# Editing an antibody Fv against the quinol monooxygenase YgiN

The starting Fv sits with its heavy chain (HC) over a loop and neighbouring strands of YgiN from Fodinibius, and its light chain (LC) against a helix. All structures and binding effects here are computed, not measured.

Target: MKNSDLVIMTTAEAKPGKQKTVQQALRDVAKAARSQSGCIEYNVFRSAENPAVTVNFERWGSKEERDTFLASEDVKKFASAVSDGFVESPQPVSYEILEEA

Starting Fv: VH: QVQLVQSGAEVKKPGASVKVSCKASGYIDKYPVDNWVRQAPGQGLEWMGWIKPNNGNTNYAQKVQGRVTMTADTSTSTAYMDLRSLRSDDTAVYYCARRIRTEDEGPTYVWGQGTTVTVSS VL: DIVMTQTPLSLSVTPGQPASISCKSSQSLTPGGSPPFLYWYLQKPGQPPQLLIYKGSERFSGVPDRFSGSGSGTDFTLKISRVEAEDVGIYYCMQDMGGKLTFGQGTKVEIK

The two are predicted to dock like this:
Amino acid sequence: MKNSDLVIMTTAEAKPGKQKTVQQALRDVAKAARSQSGCIEYNVFRSAENPAVTVNFERWGSKEERDTFLASEDVKKFASAVSDGFVESPQPVSYEILEEA
Amino acid sequence: QVQLVQSGAEVKKPGASVKVSCKASGYIDKYPVDNWVRQAPGQGLEWMGWIKPNNGNTNYAQKVQGRVTMTADTSTSTAYMDLRSLRSDDTAVYYCARRIRTEDEGPTYVWGQGTTVTVSS
Amino acid sequence: DIVMTQTPLSLSVTPGQPASISCKSSQSLTPGGSPPFLYWYLQKPGQPPQLLIYKGSERFSGVPDRFSGSGSGTDFTLKISRVEAEDVGIYYCMQDMGGKLTFGQGTKVEIK
Repeated sequence: MKNSDLVIMTTAEAKPGKQKTVQQALRDVAKAARSQSGCIEYNVFRSAENPAVTVNFERWGSKEERDTFLASEDVKKFASAVSDGFVESPQPVSYEILEEA
Repeated sequence: QVQLVQSGAEVKKPGASVKVSCKASGYIDKYPVDNWVRQAPGQGLEWMGWIKPNNGNTNYAQKVQGRVTMTADTSTSTAYMDLRSLRSDDTAVYYCARRIRTEDEGPTYVWGQGTTVTVSS
Repeated sequence: DIVMTQTPLSLSVTPGQPASISCKSSQSLTPGGSPPFLYWYLQKPGQPPQLLIYKGSERFSGVPDRFSGSGSGTDFTLKISRVEAEDVGIYYCMQDMGGKLTFGQGTKVEIK
């Protein structure tokens, strides 16, 4: 109905030797995100070509709801678990819905 | 207009289970969140949890964790709350409350009429 | 969980006089300066709660302008400028930050 939903994609690359730790932390934070009523979708994908690379797809009902989650203890726990585990700091990128079924 | 109609009153004995239904009619939000809230006689409102009907994800209040199961049937637009191992302090009116998102504004809630569940020996 | 504390728990008001209800949360409901995740409800006997105010200060459709909400952070207030007989009932504040709903204890408003 409404295309004002917040869509965020974040690409990340784990450092050598950090893939399992990072991927588990990503699974945990995705589960925590889905426990928020404002989270419509939160999916984590791993590159079939380079397993160190992941993409998070997030869809939220509002920016405020996502900001609440980002300030949560679950996100603090995630940040601690992945400390220095990425090649470079992942940067979330906002998208607008162009077309959907 | 969205309306929520709940199943009728129930009388149960301690140790039994109860399953309350909540049928939505009218406009259907693409990504609804159905909350369950109860109110013991003369007491305040107590959140029990929610379910996202589209994917089955749930979040339960700690006080009822382990005793409650929330489910949804999207083909009939009906949510269910199943509370097991009933105790006398589960006597309450049980409400469903659907989170509704308005255009360009934050969410509000539509409430069902309530279902009285009485647990007595 | 976020605890919501209402004061007073009971209020007896002469018709036409103002009433004020306070709600305090154990955590800020305005993270990052957001609109508050704060609602006010009126529950009349035998009825489900009915929405009066959302986002701390926005009146819901059909709610008379004698009702107003204010506040930020952890401190919120509902005011009724002139109490009418139809305003009798129990008032609840509610927060939904993170999706978990918690309610104040309720404030019973009666007419003297």

Numbering is sequential along each chain, and residues without an HC or LC prefix belong to the target.

HC V33, HC W50, HC K52 and HC N59 surround the stretch from R34 to C39, while HC Y31 lies against I40 and R59. HC R99 pairs with E65, and the LC touches E64 and T68.

## LC F37R

The first candidate puts arginine in place of LC F37, which rests against E64 from CDR-L1. The edit is predicted to be beneficial, and this candidate becomes the parent, the best design so far. Arginine only grazes E64, E65 and T68, while LC P31 gains contact with T68. A positive charge probably suits this acidic patch better than an aromatic ring.

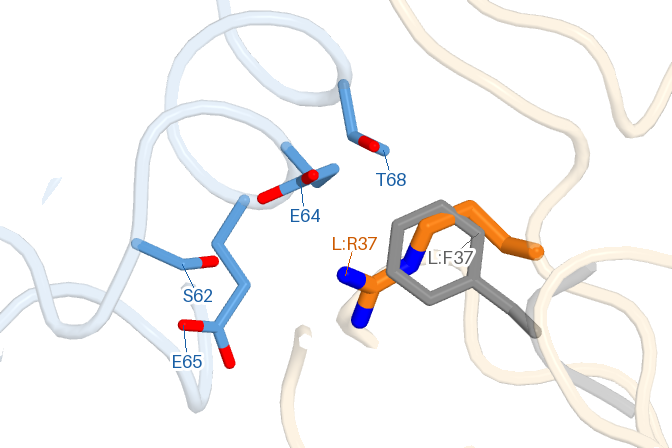
LC F37R near S62, E64, E65 and T68, with the old side chain gray, the new one orange and target residues blue. Throughout, dashed lines are the polar contacts of just the one model drawn; the text follows the consensus of the predictions, so the two can differ.

## HC K52L

In CDR-H2, HC K52 touches S37 and hydrogen-bonds to the backbone of R34, Q36 and C39. Leucine here is predicted to be deleterious, so the parent stays. Only the S37 contact survives, and salt bridges to E100 and D5 disappear elsewhere. The likely problem is that leucine has no side-chain donor for backbone carbonyls.

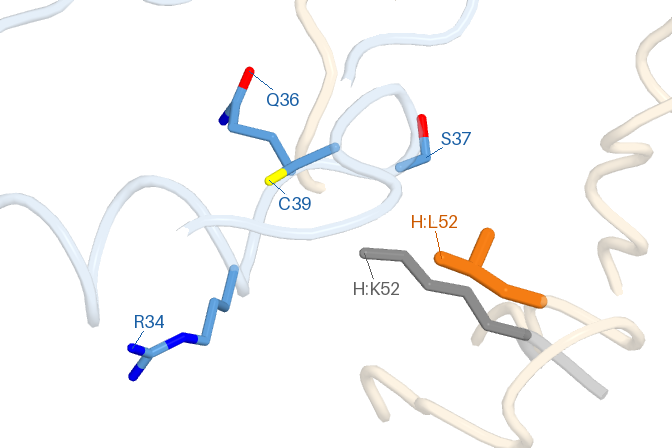
HC K52L with R34, Q36, S37 and C39.

## HC N54Y

HC N54, also in CDR-H2, has no stable contact with the target. The change to tyrosine is predicted to be beneficial and is carried forward. The ring reaches I40, plausibly covering hydrophobic surface that asparagine could not. The HC T102 backbone also gains a hydrogen bond to N3.

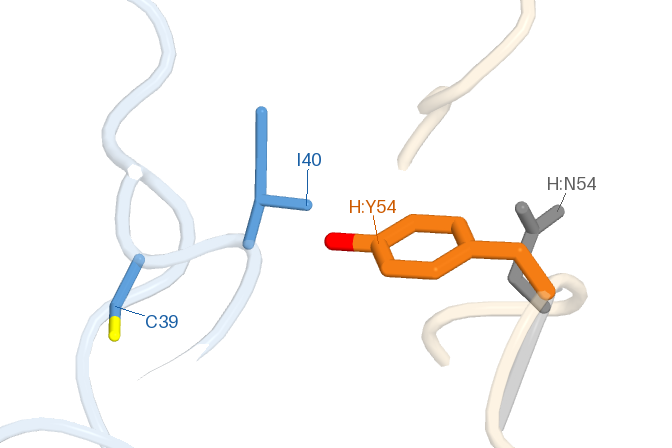
HC N54Y beside C39 and I40.

## LC P31V/S34H

Two CDR-L1 residues change together: LC P31, which touches T68, and LC S34, which touches E64. The pair is predicted to be beneficial and joins the parent. Valine spans D67, T68 and A71, while histidine lies against E64 and D67 and hydrogen-bonds to the latter. LC R37 now forms a salt bridge with E64. Fuller coverage of the helix probably helps, though neither edit can be credited alone.

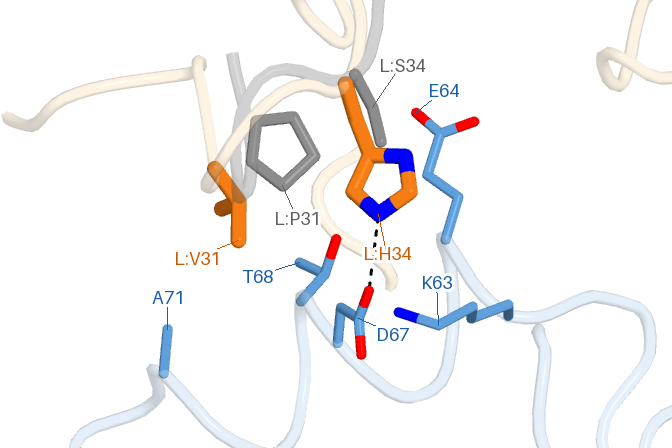
LC P31V/S34H with K63, E64, D67, T68 and A71.

## LC V31L/G98E

LC V31 covers D67, T68 and A71, and LC G98 in CDR-L3 hydrogen-bonds to S37 through its backbone. This candidate is predicted to be strongly deleterious and is dropped. Leucine loses A71, and glutamate bonds to Q36 instead of S37. A side chain may prevent the close backbone approach that glycine allows, although leucine could share the blame.

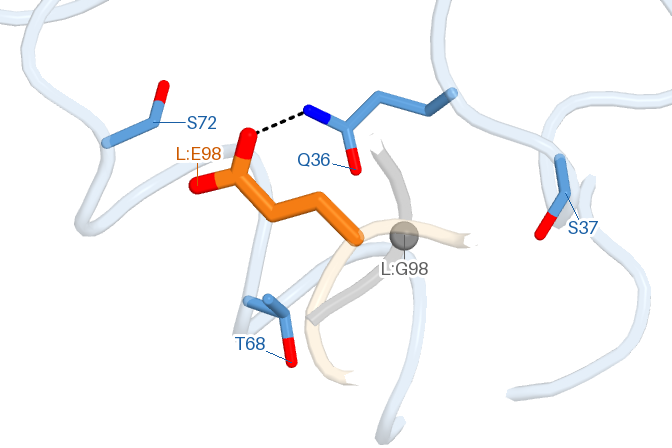
LC G98E with Q36, S37, T68 and S72.

## LC R37F/G98H

In the parent, LC R37 pairs with E64 and LC G98 holds S37. Replacing both is predicted to be strongly deleterious. Phenylalanine touches E64 and T68 but offers no charge, and histidine bonds to Q36. These contacts appear to be a poor trade for the salt bridge and the S37 bonds.

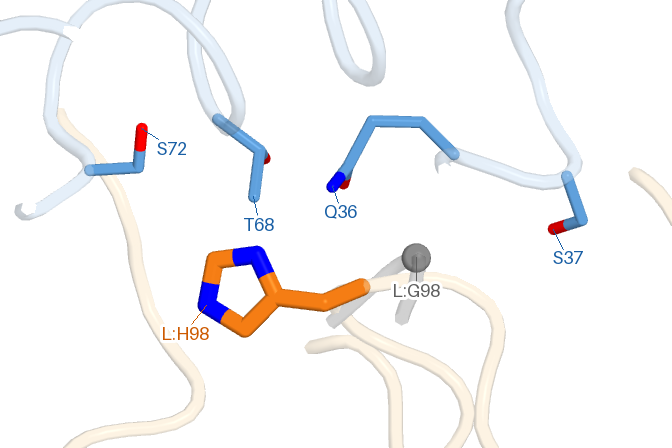
LC G98H with Q36, S37, T68 and S72.

## HC Y54I/LC R37L

Aliphatic side chains replace HC Y54, which lies on I40, and LC R37, the partner of E64. The combination is predicted to be deleterious, and neither edit is kept. Isoleucine makes no lasting contact, and leucine touches T68 instead of E64. Lost reach and lost charge could both contribute.

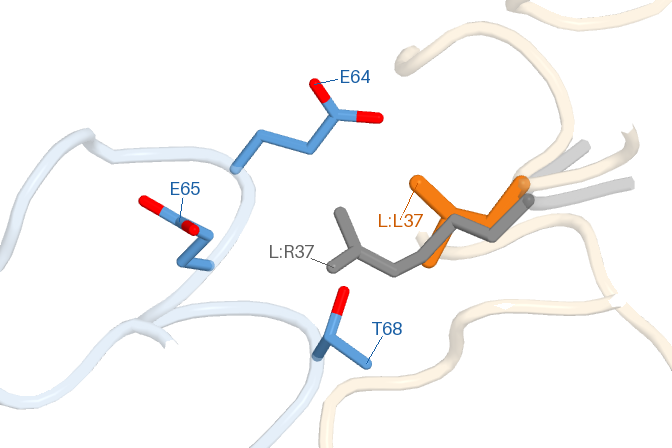
LC R37L near E64, E65 and T68.

## LC D96V

LC D96 in CDR-L3 only brushes S37. Valine at this position is predicted to be deleterious, so aspartate stays. Valine has no stable target contact, LC G98 loses one bond to S37, and LC V31 loses T68. The aspartate may therefore work indirectly, by positioning the surrounding loops.

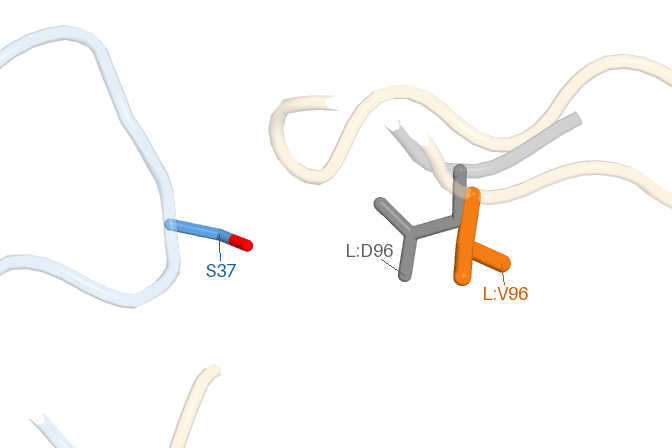
LC D96V beside S37.

## HC I28T/P107V

Neither HC I28 in CDR-H1 nor HC P107 in CDR-H3 consistently touches the target. Editing them together is predicted to be beneficial, giving a new parent. Threonine remains out of contact and valine just reaches E65, but HC R99 gains a hydrogen bond to S37. Removing proline might let CDR-H3 settle differently, though the two edits are not tested separately.

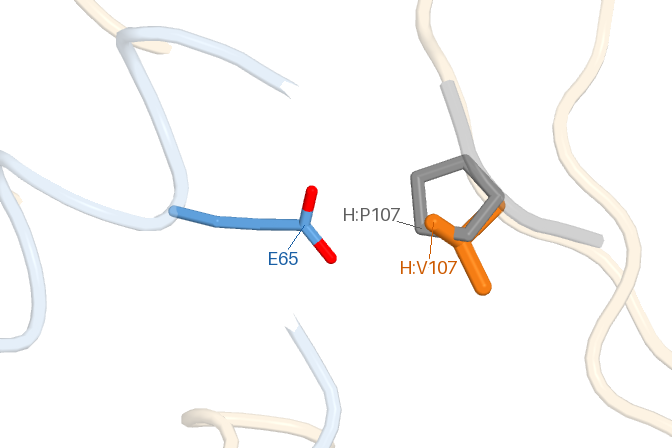
HC P107V beside E65.

## LC G33D

This candidate adds an aspartate at LC G33, a CDR-L1 position with no regular target contact. The effect is predicted to be neutral, and the parent keeps glycine. Aspartate finds no partner either, which probably explains why the charge is tolerated.

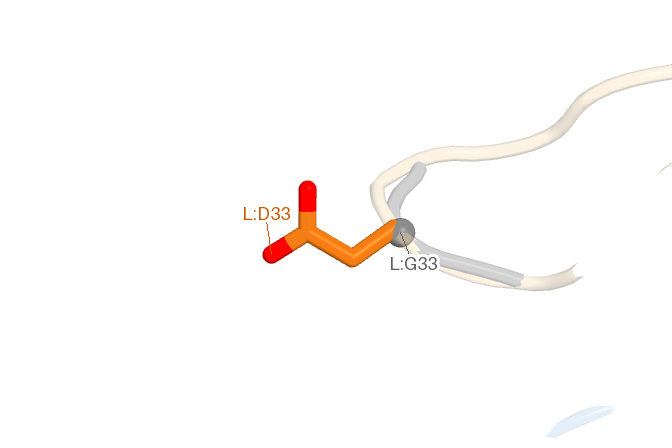
LC G33D, with no target residue close enough to draw.

## LC H34M/G98S

LC H34 touches E64 and bonds to D67, while LC G98 makes two hydrogen bonds to S37. Together, methionine and serine are predicted to be strongly deleterious. Methionine keeps E64 but loses D67, and serine retains only the backbone-to-backbone bond with S37. Each site gives up a hydrogen bond, so either could drive the result.

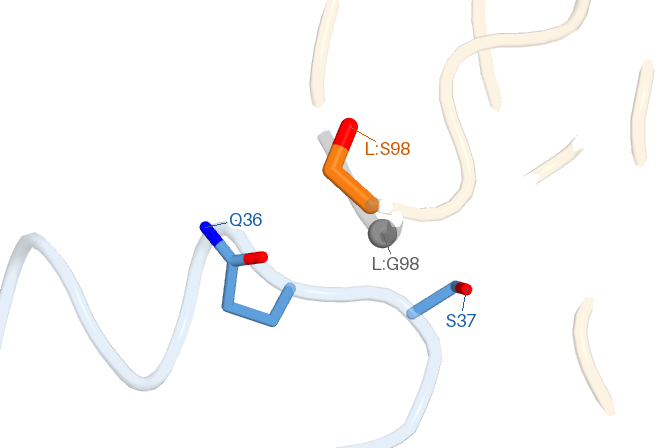
LC G98S with Q36 and S37.

## LC L101V

LC L101 in CDR-L3 has no persistent contact with YgiN. Shortening it to valine is predicted to be neutral, leaving the parent unchanged. Valine is also out of contact, so the interface seems indifferent to this small change.

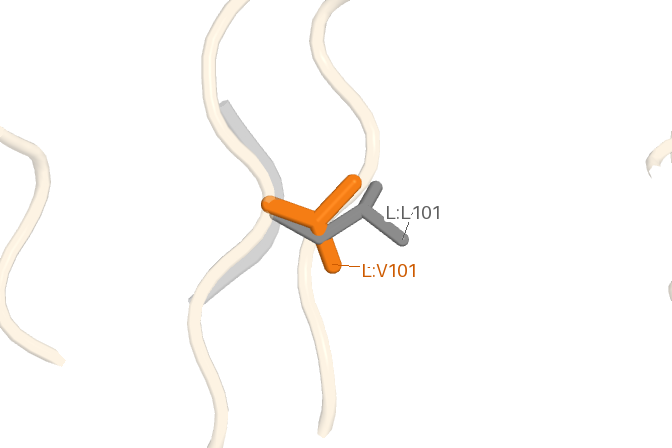
LC L101V, with no target residue close enough to draw.

## HC W50Y/Y54A

Two CDR-H2 aromatics shrink: HC W50, which lies across S35, Q36 and S37, and HC Y54, which covers I40. The result is predicted to be strongly deleterious. The new tyrosine bonds to the backbone of S35 and S37 but packs against S37 alone. Alanine loses I40, and LC G98 loses one S37 bond. The added hydrogen bonds apparently cannot make up for these losses.

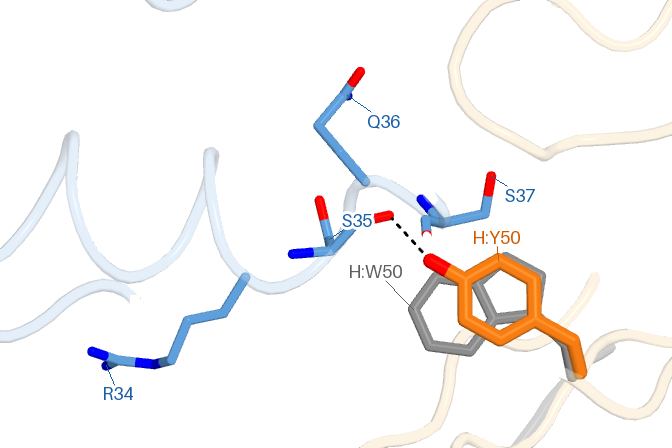
HC W50Y with R34, S35, Q36 and S37.

## HC Y31I/LC M97Q

HC Y31 rests on I40 and R59, and LC M97 on T68. This pair of edits is predicted to be deleterious and is set aside. Isoleucine keeps only I40, while glutamine still touches T68. Elsewhere, packing around S37 and T68 thins, which may outweigh a new salt bridge between LC R37 and E65.

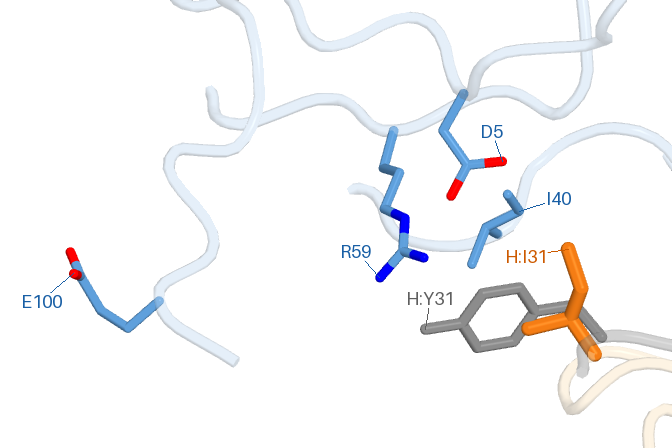
HC Y31I with D5, I40, R59 and E100.

## LC R37F/G98F

Phenylalanine replaces both LC R37, paired with E64, and LC G98, bonded to S37. The double edit is predicted to be deleterious. Both rings reach T68, and LC F98 also touches S72. That packing seems insufficient to replace the salt bridge and hydrogen bonds.

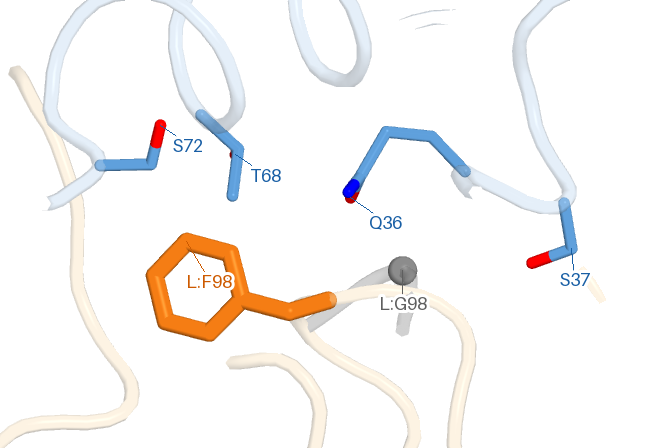
LC G98F with Q36, S37, T68 and S72.

## HC K52F/R99E

HC K52 bonds to the backbone of R34, Q36 and C39, while HC R99 engages S37 and E65. Changing both is predicted to be strongly deleterious. The complex cannot be modelled reliably, so the new contacts are unknown. Plausible causes are the loss of hydrogen-bond donors and a negative charge placed near E65.

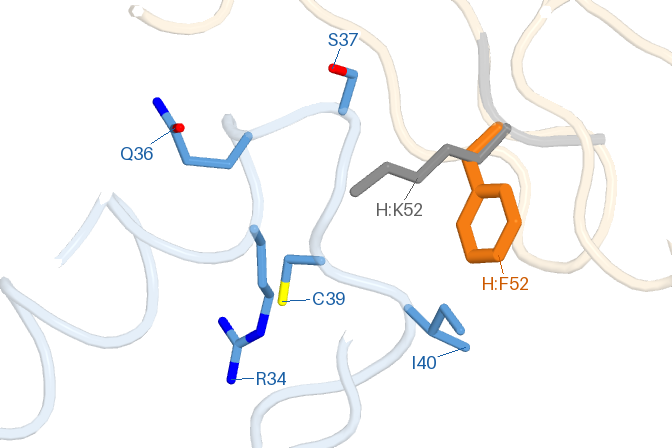
HC K52F laid onto the parent's pose, with R34, Q36, S37, C39 and I40.

## HC Y54F/LC D96F

HC Y54 sits on I40, and LC D96 lightly touches S37. Phenylalanine at both sites is predicted to be strongly deleterious, and the parent stands. HC F54 keeps I40, but LC F96 makes no stable contact. HC R99 lets go of S37, and LC G98 loses one bond to it. The resemblance to LC D96V suggests that losing aspartate matters, though the missing tyrosine hydroxyl may too.

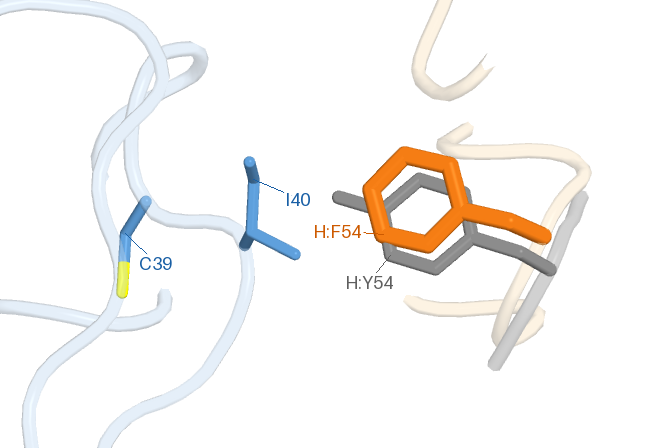
HC Y54F beside C39 and I40.

## The resulting design

The best design carries HC I28T/N54Y/P107V and LC P31V/S34H/F37R, and is predicted to bind far better than the start.

Final Fv: VH: QVQLVQSGAEVKKPGASVKVSCKASGYTDKYPVDNWVRQAPGQGLEWMGWIKPYNGNTNYAQKVQGRVTMTADTSTSTAYMDLRSLRSDDTAVYYCARRIRTEDEGVTYVWGQGTTVTVSS VL: DIVMTQTPLSLSVTPGQPASISCKSSQSLTVGGHPPRLYWYLQKPGQPPQLLIYKGSERFSGVPDRFSGSGSGTDFTLKISRVEAEDVGIYYCMQDMGGKLTFGQGTKVEIK

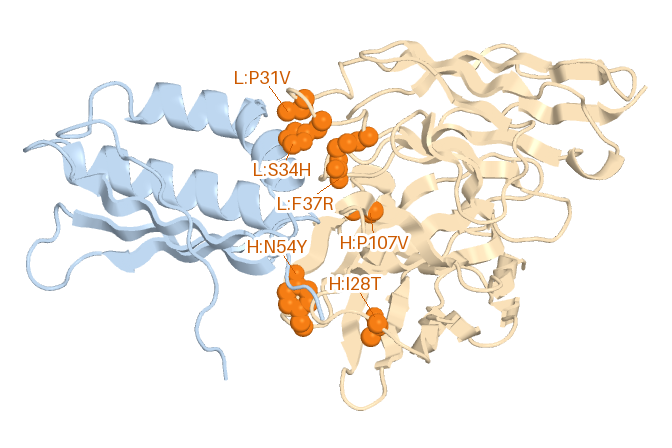
The final complex, with the target pale blue, the binder pale orange and side chains that differ from the start as orange spheres.

## What YgiN wants from a binder

The predictions favor a close, hydrogen-bonded fit around the S37 loop. That means a donor such as lysine at HC 52, a broad aromatic at HC 50, and arginine at HC 99 linking S37 to E65. They also favor glycine at LC 98, although it is only ever replaced alongside another edit, and aspartate at LC 96 as likely support. Next to the loop, tyrosines at HC 31 and HC 54 cover I40.

On the helix, the preference is for positive charge at LC 37 facing E64, a hydrogen-bonding side chain at LC 34 for D67, and a compact hydrophobic one at LC 31 reaching T68 and A71.

The predictions argue against swapping these polar contacts for hydrophobic bulk, shrinking the aromatics, or assuming that a residue with little direct contact is free to change.